Substitutions in a minibinder designed against the RNase adapter RapZ

The starting design was an 87-residue minibinder that lay against the RNase adapter RapZ from the Terrabacteria group, whose sequence here may represent a single domain. All structures and effects came from computation, and none was measured in an experiment.

Target sequence: MQFVIISGMSGAGKSRAASDLEDLGFYCVDNMPAEMIPQFAQLCLATKGRYEKVALVTDIRASMTFDALFQALQKLDDMHLQYSIYYIEASTAVIIKRYKETRRLHPLMKDGSTLENAIARERELLAPVRNRASAIIDTSNLSTGKLRGQLIDLVAGGMREHSMDVRVASFGFKYGLPLEADLVFDVRFLPNPYYIPELKHQTGLDEPVRSFVFKYQQTLDFVTKTEDLLSFLLPNYLDEGKTDLVIAVGCTGGKHRSVCIAKELFEFVSKKGYAATLSHRDMGRR

Starting design: MEEKYIFFQLISKKELERFLKVIKKEIKKAVKILEKKYGEKVEGELDYDYKELLIEVRISFDGKNVDKIIKFIEKYFFEVNKRLNRQ

Structure prediction before any mutation:
């Protein structure tokens, strides 16, 4: 599930960004009270598969409920829900121009205050949310098409939303354990392509080897269970402040089984929004 | 010839093109460092896939410093990935 929170300056283009995400298949909810965000997130999780792409637009009125938004984000963190904050902003001059053209009242306008003062106060109140944003979009000089293009890139790039870098590595036990590994998975119990003459001299990058390994239910079960475990572990490591994670997968020679499995875990971690590299330590050794 | 493989997963064609430019230069740097330090013939190759948004780096070498060279390559390109994701 992609769960996006659109935040940012009033008059900067949050509604346009939401419209673009809706066109990209997101279920968009506008003006959701911040206090309801965690309850809505729980509902989305309980209806597994119905709401795969969700965008919530935060629109905090003059009631000064920005603390409520921050508390809601904390509750989402406590739930270990993976979410992205897209912060939409523009220069003060551009925001003023947009308000004059529409003749709308800024949410923080009070009797006797200026639009400039309302904008400045909103920037101050939103600063903590901006500091937590997964992406900041400055619409000051963006055309409609360029904004849509950036949103397409961000949606496709949801797998880079986390600050922890992950290295997934395959290795051969006969060449020793990688001492830097935080997690080590031994897959020597999986069916071994080495004993199939046509596959012996191929690697886990070759389709025939991959097809052999993955036709067994034991392999599918291992991958499913390991990915479920990583879904739990990765957010917890991130919350702990870990900046680097090394996941190592080993078979005897590091050429067949471990290469296949490491690729699957690398793809999984990347899809979860972590910047990842894949390394095959011993695949090319003679 | 010994071979070492590193893969980078990208999120868009724009990002892939940005990474390619940097990684091509970094391969040349890594090869020079390894040849100077270990006196071995080292070759670097770069390949990519726009559909899967993947970059493949392959470093080939034929010396007896296999463990040291593999360790260098893994650390070097992990740090390159970290730097590029922070830009």
């Amino acid at each position: 599930m992609q769960f996006v929170i659109i935040s940012g300056m009033s008059g900067a283009g949050k509604s346009r960004a939401a419209s673009d995400l809706e066109d990209l298949g997101f279920y968009c909810v506008d003006n959701m009270p911040a206090e309801m965000i965690p309850q809505f997130a729980q509902l989305c999780l309980a209806t597994k598969g119905r709401y795969e792409k969700v965008a919530l637009v935060t629109d905090i009125r003059a009631s000064m409920t920005f603390d409520a938004l921050f508390q809601a984000l904390q509750k989402l963190d406590d739930m270990h829900l993976q979410y992205s904050i897209y912060y939409i902003e523009a220069s003060t001059a551009v925001i003023i121009k947009r308000y004059k053209e529409t003749r709308r009242l800024h949410p923080l306008m009070k009797d006797g205050s200026t639009l400039e003062n309302a904008i400045a106060r909103e920037r101050e109140l939103l600063a903590p949310v901006r500091n937590r944003a997964s992406a900041i979009i400055d619409t000051s000089n963006l055309s409609t098409g360029k904004l849509r293009g950036q949103l397409i890139d961000l949606v496709a790039g949801g797998m880079r939303e986390h600050s922890m870098d992950v290295r997934v590595a395959s290795f051969g036990f006969k060449y020793g354990l990688p001492l830097e590994a935080d997690l080590v998975f031994d897959v020597r119990f999986l069916p071994n392509p080495y004993y199939i003459p046509e596959l012996k001299h191929q690697t886990g990058l070759d389709e025939p080897v991959r097809s052999f390994v993955f036709k067994y239910q034991q392999t599918l079960d291992f991958v499913t269970k390991t990915e479920d475990l990583l879904s739990f572990l990765l957010p917890n490591y991130l919350d702990e402040g870990k900046t680097d994670l090394v996941i190592a997968v080993g078979c005897t020679g590091g050429k067949h089984r471990s290469v296949c499995i490491a690729k699957e875990l690398f793809e999984f971690v990347s899809k979860k929004g972590y910047a990842a590299t894949l390394s095959h330590r011993d695949m090319g050794r003679r | 010839m010994e071979e070492k493989y590193i893969f980078f997963q990208l999120i868009s064609k724009k990002e892939l093109e940005r990474f390619l430019k940097v990684i091509k230069k970094e391969i040349k740097k890594a090869v020079k460092i390894l040849e100077k330090k270990y006196g071995e013939k080292v070759e670097g190759e770069l390949d990519y896939d726009y559909k899967e948004l993947l970059i493949e780096v392959r470093i080939s070498f034929d010396g007896k410093n296999v463990d040291k060279i593999i360790k260098f390559i893994e650390k070097y390109f992990f740090e390159v990935n970290k730097r590029l994701n922070r830009q």

The binder's first strand ran along the target strand containing T277 to H280, with backbone hydrogen bonds from binder Y5 to target H280 and from binder F7 to target L278. Its N-terminal residues followed the target's tail, G284 to R286. The binder's second helix lay alongside, facing a charged surface that included target D165, R167 and D244. Each candidate was compared with the reference, the best design up to that point.

The candidate carrying I11R was more likely to bind than the starting design, by the model. In the loop after the binder's first strand, I11 had touched target A156 and R160. The arginine kept only the R160 contact and brought two positive charges close together. A long polar side chain may suit this loop region better than a hydrophobic one, but the contacts did not explain the gain. The candidate became the reference.

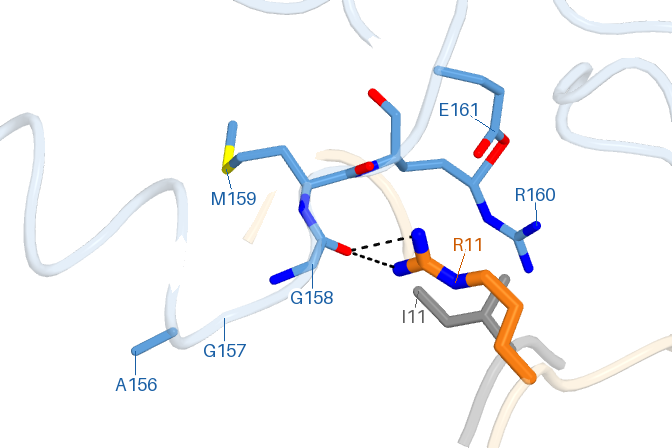
I11R near target A156, M159 and R160, with the old side chain in gray, the new one in orange and target residues in blue. These views use one predicted model apiece and draw its polar contacts as dashes; a bond that most other predictions lack is treated as absent in the text.

Combining F8V, E74W, F78H and K82Y made binding much less likely in the model, which could not place the binder reliably. In the reference, strand residue F8 touched target T277. On the second helix, E74 formed a salt bridge with target R167 and a hydrogen bond with S279, F78 covered target D165 to R167 and D244, and K82 paired with D244. Removing charge pairs while shrinking aromatic side chains plausibly undermined this face, although no single substitution could be blamed. The reference was retained.

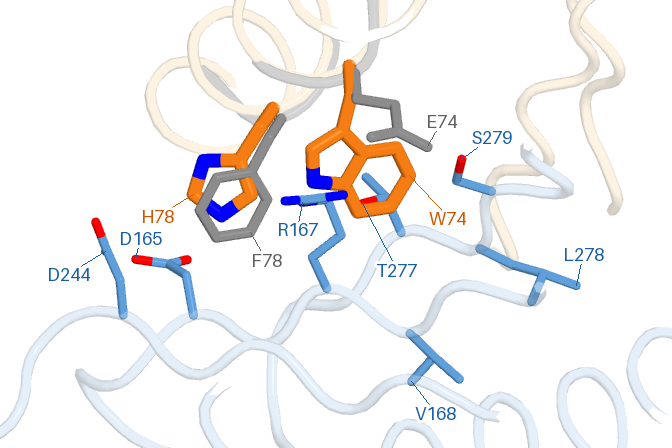
E74W and F78H, with the variant laid onto the earlier design's pose, near target D165, R167, D244 and S279.

With F7V, V66W, E74W and R86H, the binder was also far less likely to bind by the model, and its position was uncertain. Binder F7 had rested against target L205, L278 and H280, a spread that valine is probably too short to cover. On the second helix, V66 had touched target R285, R86 had formed a salt bridge with target D165, and E74 had paired with target R167. Any of these changes could have contributed, and none was kept.

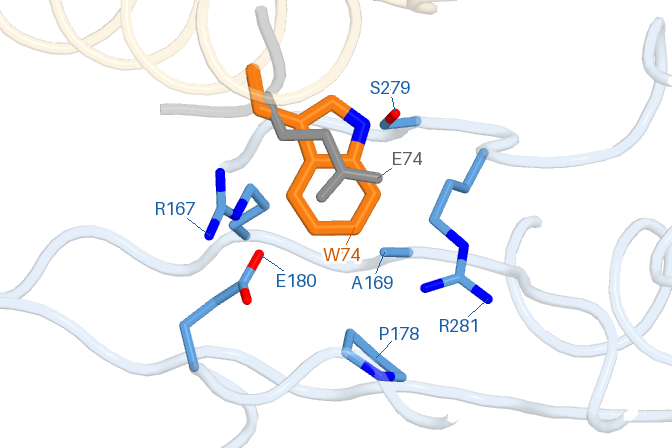
E74W beside target R167, E180, S279 and R281.

E3S alone lowered the modelled likelihood of binding. Both glutamate and serine at this first-strand position made a backbone hydrogen bond with target G284, an interaction that needs no particular side chain. The only other difference was that binder E79 no longer sat near the like-charged target D244. The contacts therefore offered no reason for the decline, and the reference stayed unchanged.

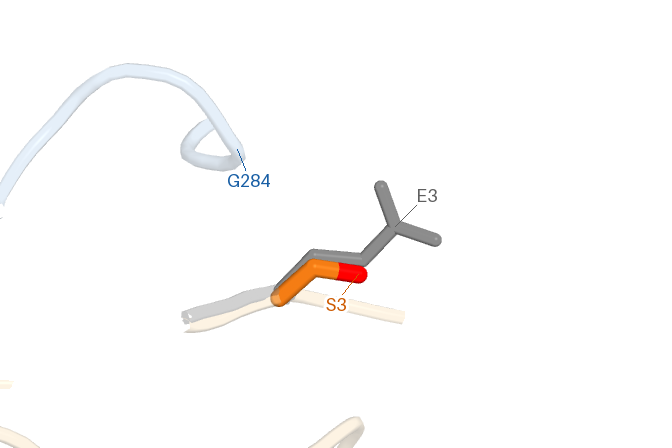
E3S next to target G284.

The pair Y5I and V66P left the binder much less likely to bind, by the model, with no dependable placement on the target. The ring of binder Y5 had lain against target L205, H280 and M283, and isoleucine offers a shorter, branched surface. Proline at binder position 66, where valine had touched target R285, could have restricted the backbone of the second helix. The two effects could not be separated, and both substitutions were dropped.

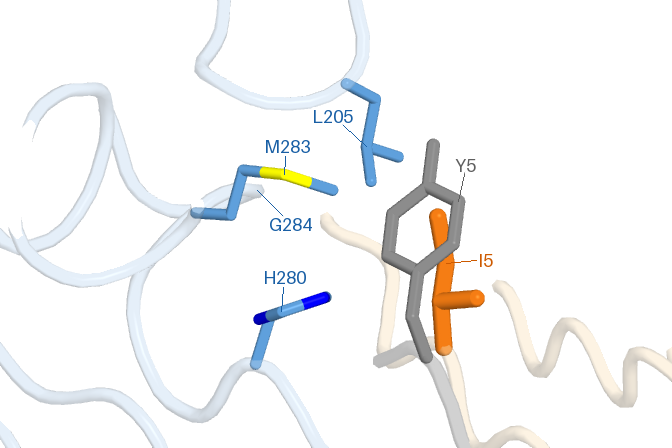
Y5I among target L205, H280, M283 and G284.

For M1A with N85H, the model made binding far less likely. Binder M1 had only grazed the target's tail, whereas A1 made a backbone hydrogen bond to target R286 and the neighboring binder E2 lost its own bond to that residue. Late in the second helix, H85 kept the contact with target A275 and touched R160, but lacked the hydrogen bond that N85 had made to it. Binder R11 gained contact with target M159. These modest rearrangements did not clearly account for so large a decline, and the candidate was set aside.

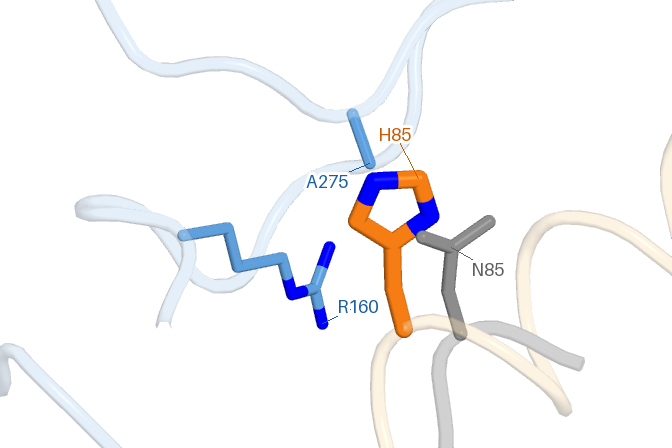
N85H near target R160 and A275.

K28P on its own was much less likely to bind in the model and gave no reliable complex. K28 sat in the binder's first helix and had no consistent contact with the target. Proline lacks the backbone NH needed for helical hydrogen bonding, so it probably disturbed the fold that supported the binding face. The lysine was retained.

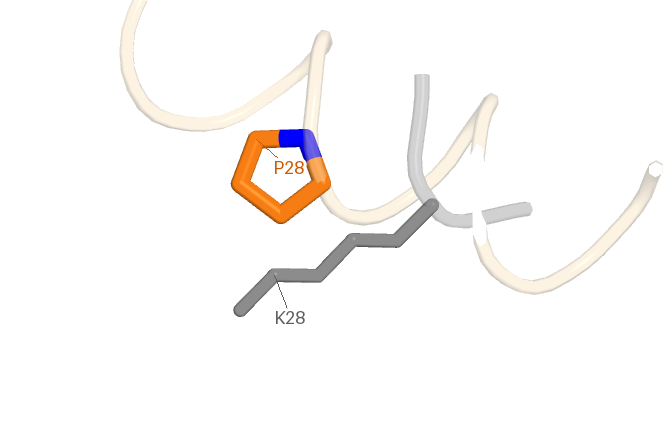
K28P in the binder, with no target residue close enough to be drawn.

E3K together with E74Y sharply reduced the modelled chance of binding, and the binder's placement became uncertain. Binder E3 had bonded to target G284 through its backbone, and lysine would have added positive charge near the arginine-rich tail. Tyrosine at binder position 74 could not reproduce the salt bridge with target R167. Although E74 lay near the like-charged target E180, its favorable interactions may have outweighed that repulsion. Neither substitution was isolated or carried forward.

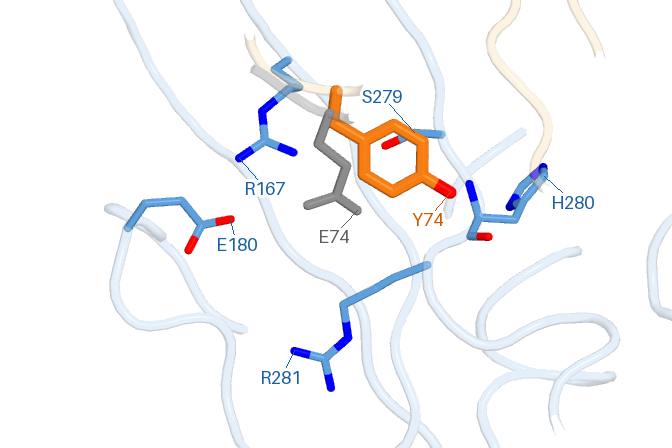
E74Y beside target R167, E180, S279 and R281.

The candidate with K4F and Q9K was far more likely to bind, by the model. On the binder's first strand, F4 gave up the lysine's hydrogen bond to target S279 but lay against S279 and R281, replacing a positive charge next to that arginine with an aromatic ring. K9 lost the backbone hydrogen bond that Q9 had made to target R160, kept the contacts with target F266 and S270, and added a salt bridge to E267 on the same helix. Binder I6 also gained contact with target T277. Better charge matching at either position could explain the gain, and the pair entered the reference together.

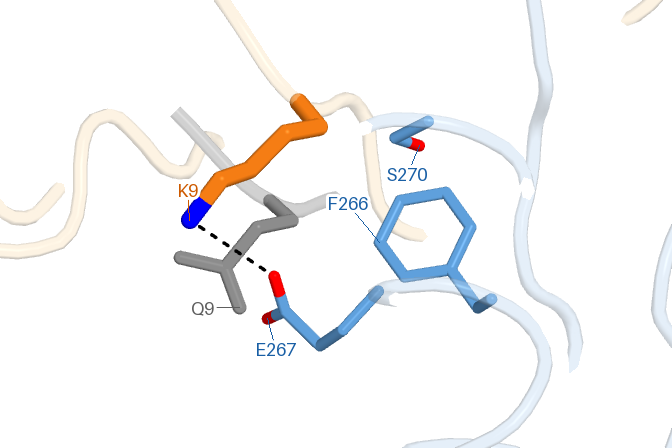
Q9K facing target F266, E267 and S270.

By the model, F7R made the binder much less likely to bind. The arginine preserved the backbone pairing and contact with target L278, but lost the contacts that the phenylalanine had made with target L205 and H280. Binder Y5 also lost touch with target L205, and binder K9 fitted less closely against target E267. This single substitution suggested that strand pairing was not sufficient and that the largely nonpolar patch needed a hydrophobic side chain. F7 was kept.

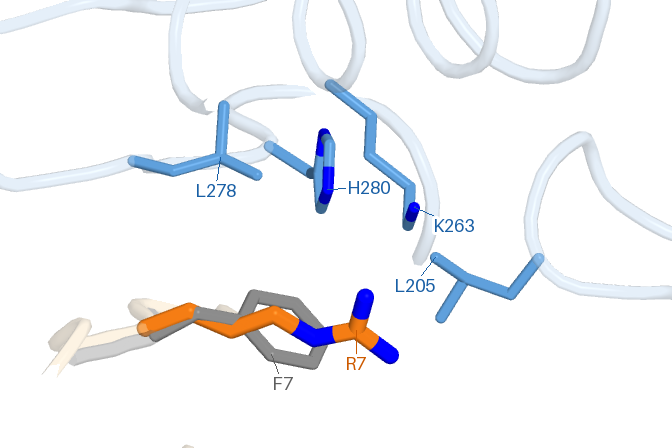
F7R among target L205, K263, L278 and H280.

I6V left the modelled likelihood of binding about the same. Strand residue I6 had rested against target T277 and S279, which the shorter valine only brushed. Binder Y5 lost side-chain contact with target H280, while binder K9 and N85 gained hydrogen bonds to target R160. These changes may have offset one another, and both side chains are beta-branched and well suited to a strand. The reference kept I6.

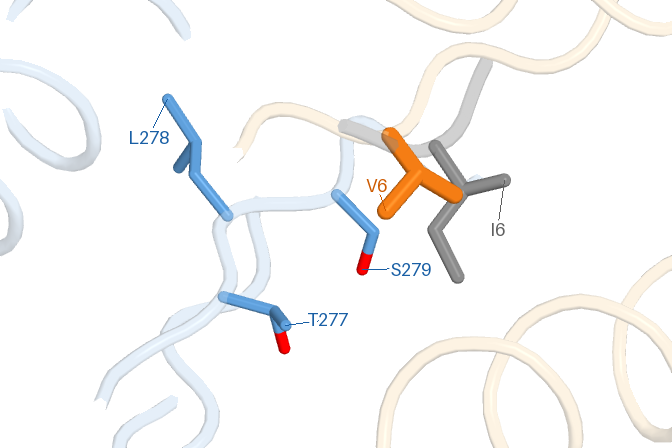
I6V over target T277, L278 and S279.

With L34A and N85H, binding was about as likely as for the reference, according to the model. Position 34 in the binder's first helix made no consistent target contact with either side chain. Binder N85 touched only target A275 in this reference, and H85 kept that contact while adding a hydrogen bond to target E161. Histidine was thus tolerated here, unlike in its earlier pairing with M1A, but the new bond brought no net gain. The candidate was not adopted.

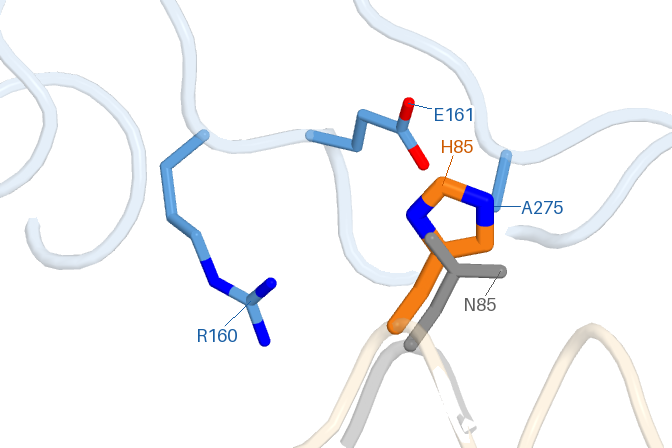
N85H near target R160, E161 and A275.

The set I6V, K13N, E74Y and N85Q was far less likely to bind by the model, which found no trustworthy arrangement for the complex. I6V had been neutral alone, binder K13 in the first helix had no consistent target contact, and binder N85 touched only target A275. The loss of binder E74's interactions with target R167 and S279 was therefore the leading suspect. Every aromatic replacement at that position had accompanied a large decline, though always alongside other substitutions. The reference was unchanged.

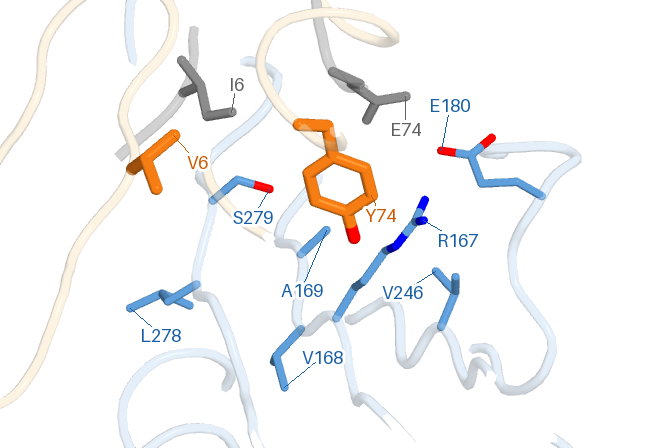
E74Y and I6V near target R167, E180, L278 and S279.

E2D, E3S, L10A and N85H together made binding more likely in the model. On the binder's first strand, D2 kept the hydrogen bond to the backbone of target R286, S3 kept the backbone pairing with target G284, and position 10 remained without a consistent target contact. Binder H85 touched target A275 as N85 had, and binder K9 lay less closely against target E267. The contacts did not explain the improvement, and since E3S alone had been unfavorable, its effect may have depended on its neighbors. All four substitutions were carried forward.

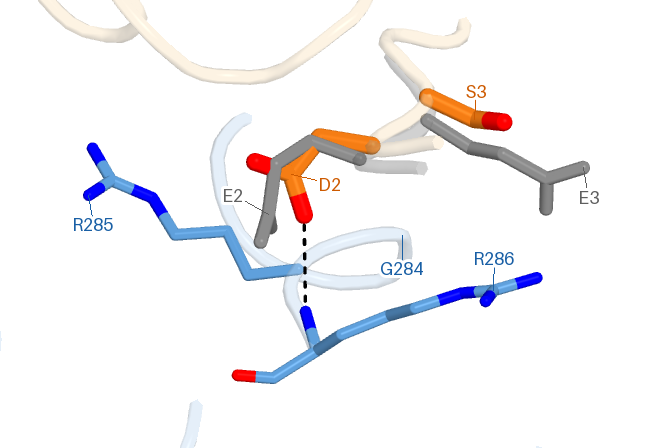
E2D and E3S alongside target G284, R285 and R286.

F78R gave a binder that was less likely to bind, by the model. On the second helix, F78 had spanned target D165, V166, R167 and D244, whereas the arginine touched only R167, which shared its charge, and paired with neither aspartate. Binder E74, N81 and M1 lost hydrogen bonds to target S279, A276 and R286, respectively, and new bonds from binder D2 and D62 to R286 evidently did not compensate. The broad, uncharged ring appeared to suit this mixed-charge surface better, and F78 was retained.

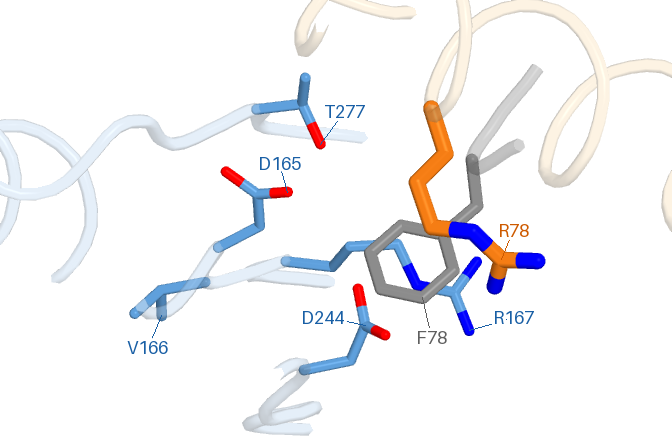
F78R facing target D165, V166, R167 and D244.

The best design overall carried E2D, E3S, K4F, Q9K, L10A, I11R and N85H. By the model, it was far more likely to bind than the starting design, and its interface was predicted with confidence.

Final design: MDSFYIFFKARSKKELERFLKVIKKEIKKAVKILEKKYGEKVEGELDYDYKELLIEVRISFDGKNVDKIIKFIEKYFFEVNKRLHRQ

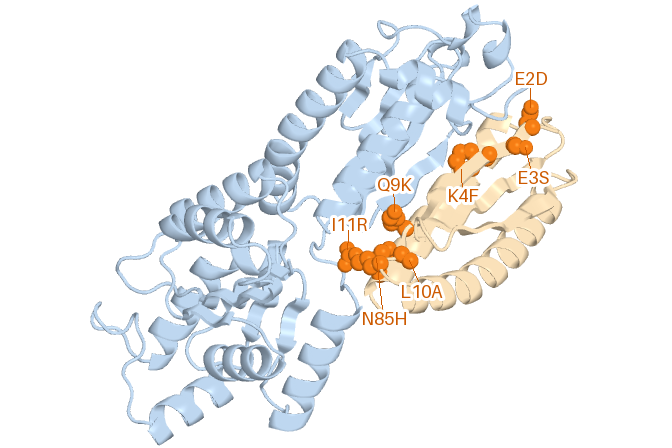
The whole final complex, with the target in pale blue, the binder in pale orange and the side chains that differ from the start as orange spheres.

The predictions favored a binder strand paired with target L278 and H280, with aromatic side chains covering the neighboring patch around target L205. The evidence was direct for binder F7 and only suggestive for Y5. They also favored, as a pair, phenylalanine at binder position 4 against target R281 and lysine at position 9 opposite target E267. Arginine was preferred to isoleucine at position 11, and position 6 accepted isoleucine or valine. On the second helix, the predictions favored F78 over arginine and, less directly, an acidic residue at position 74 facing target R167, with binder K82 and R86 retained opposite target D244 and D165. They argued against arginine at positions 7 and 78, bulky aromatics at position 74, and proline within a helix, even away from the interface.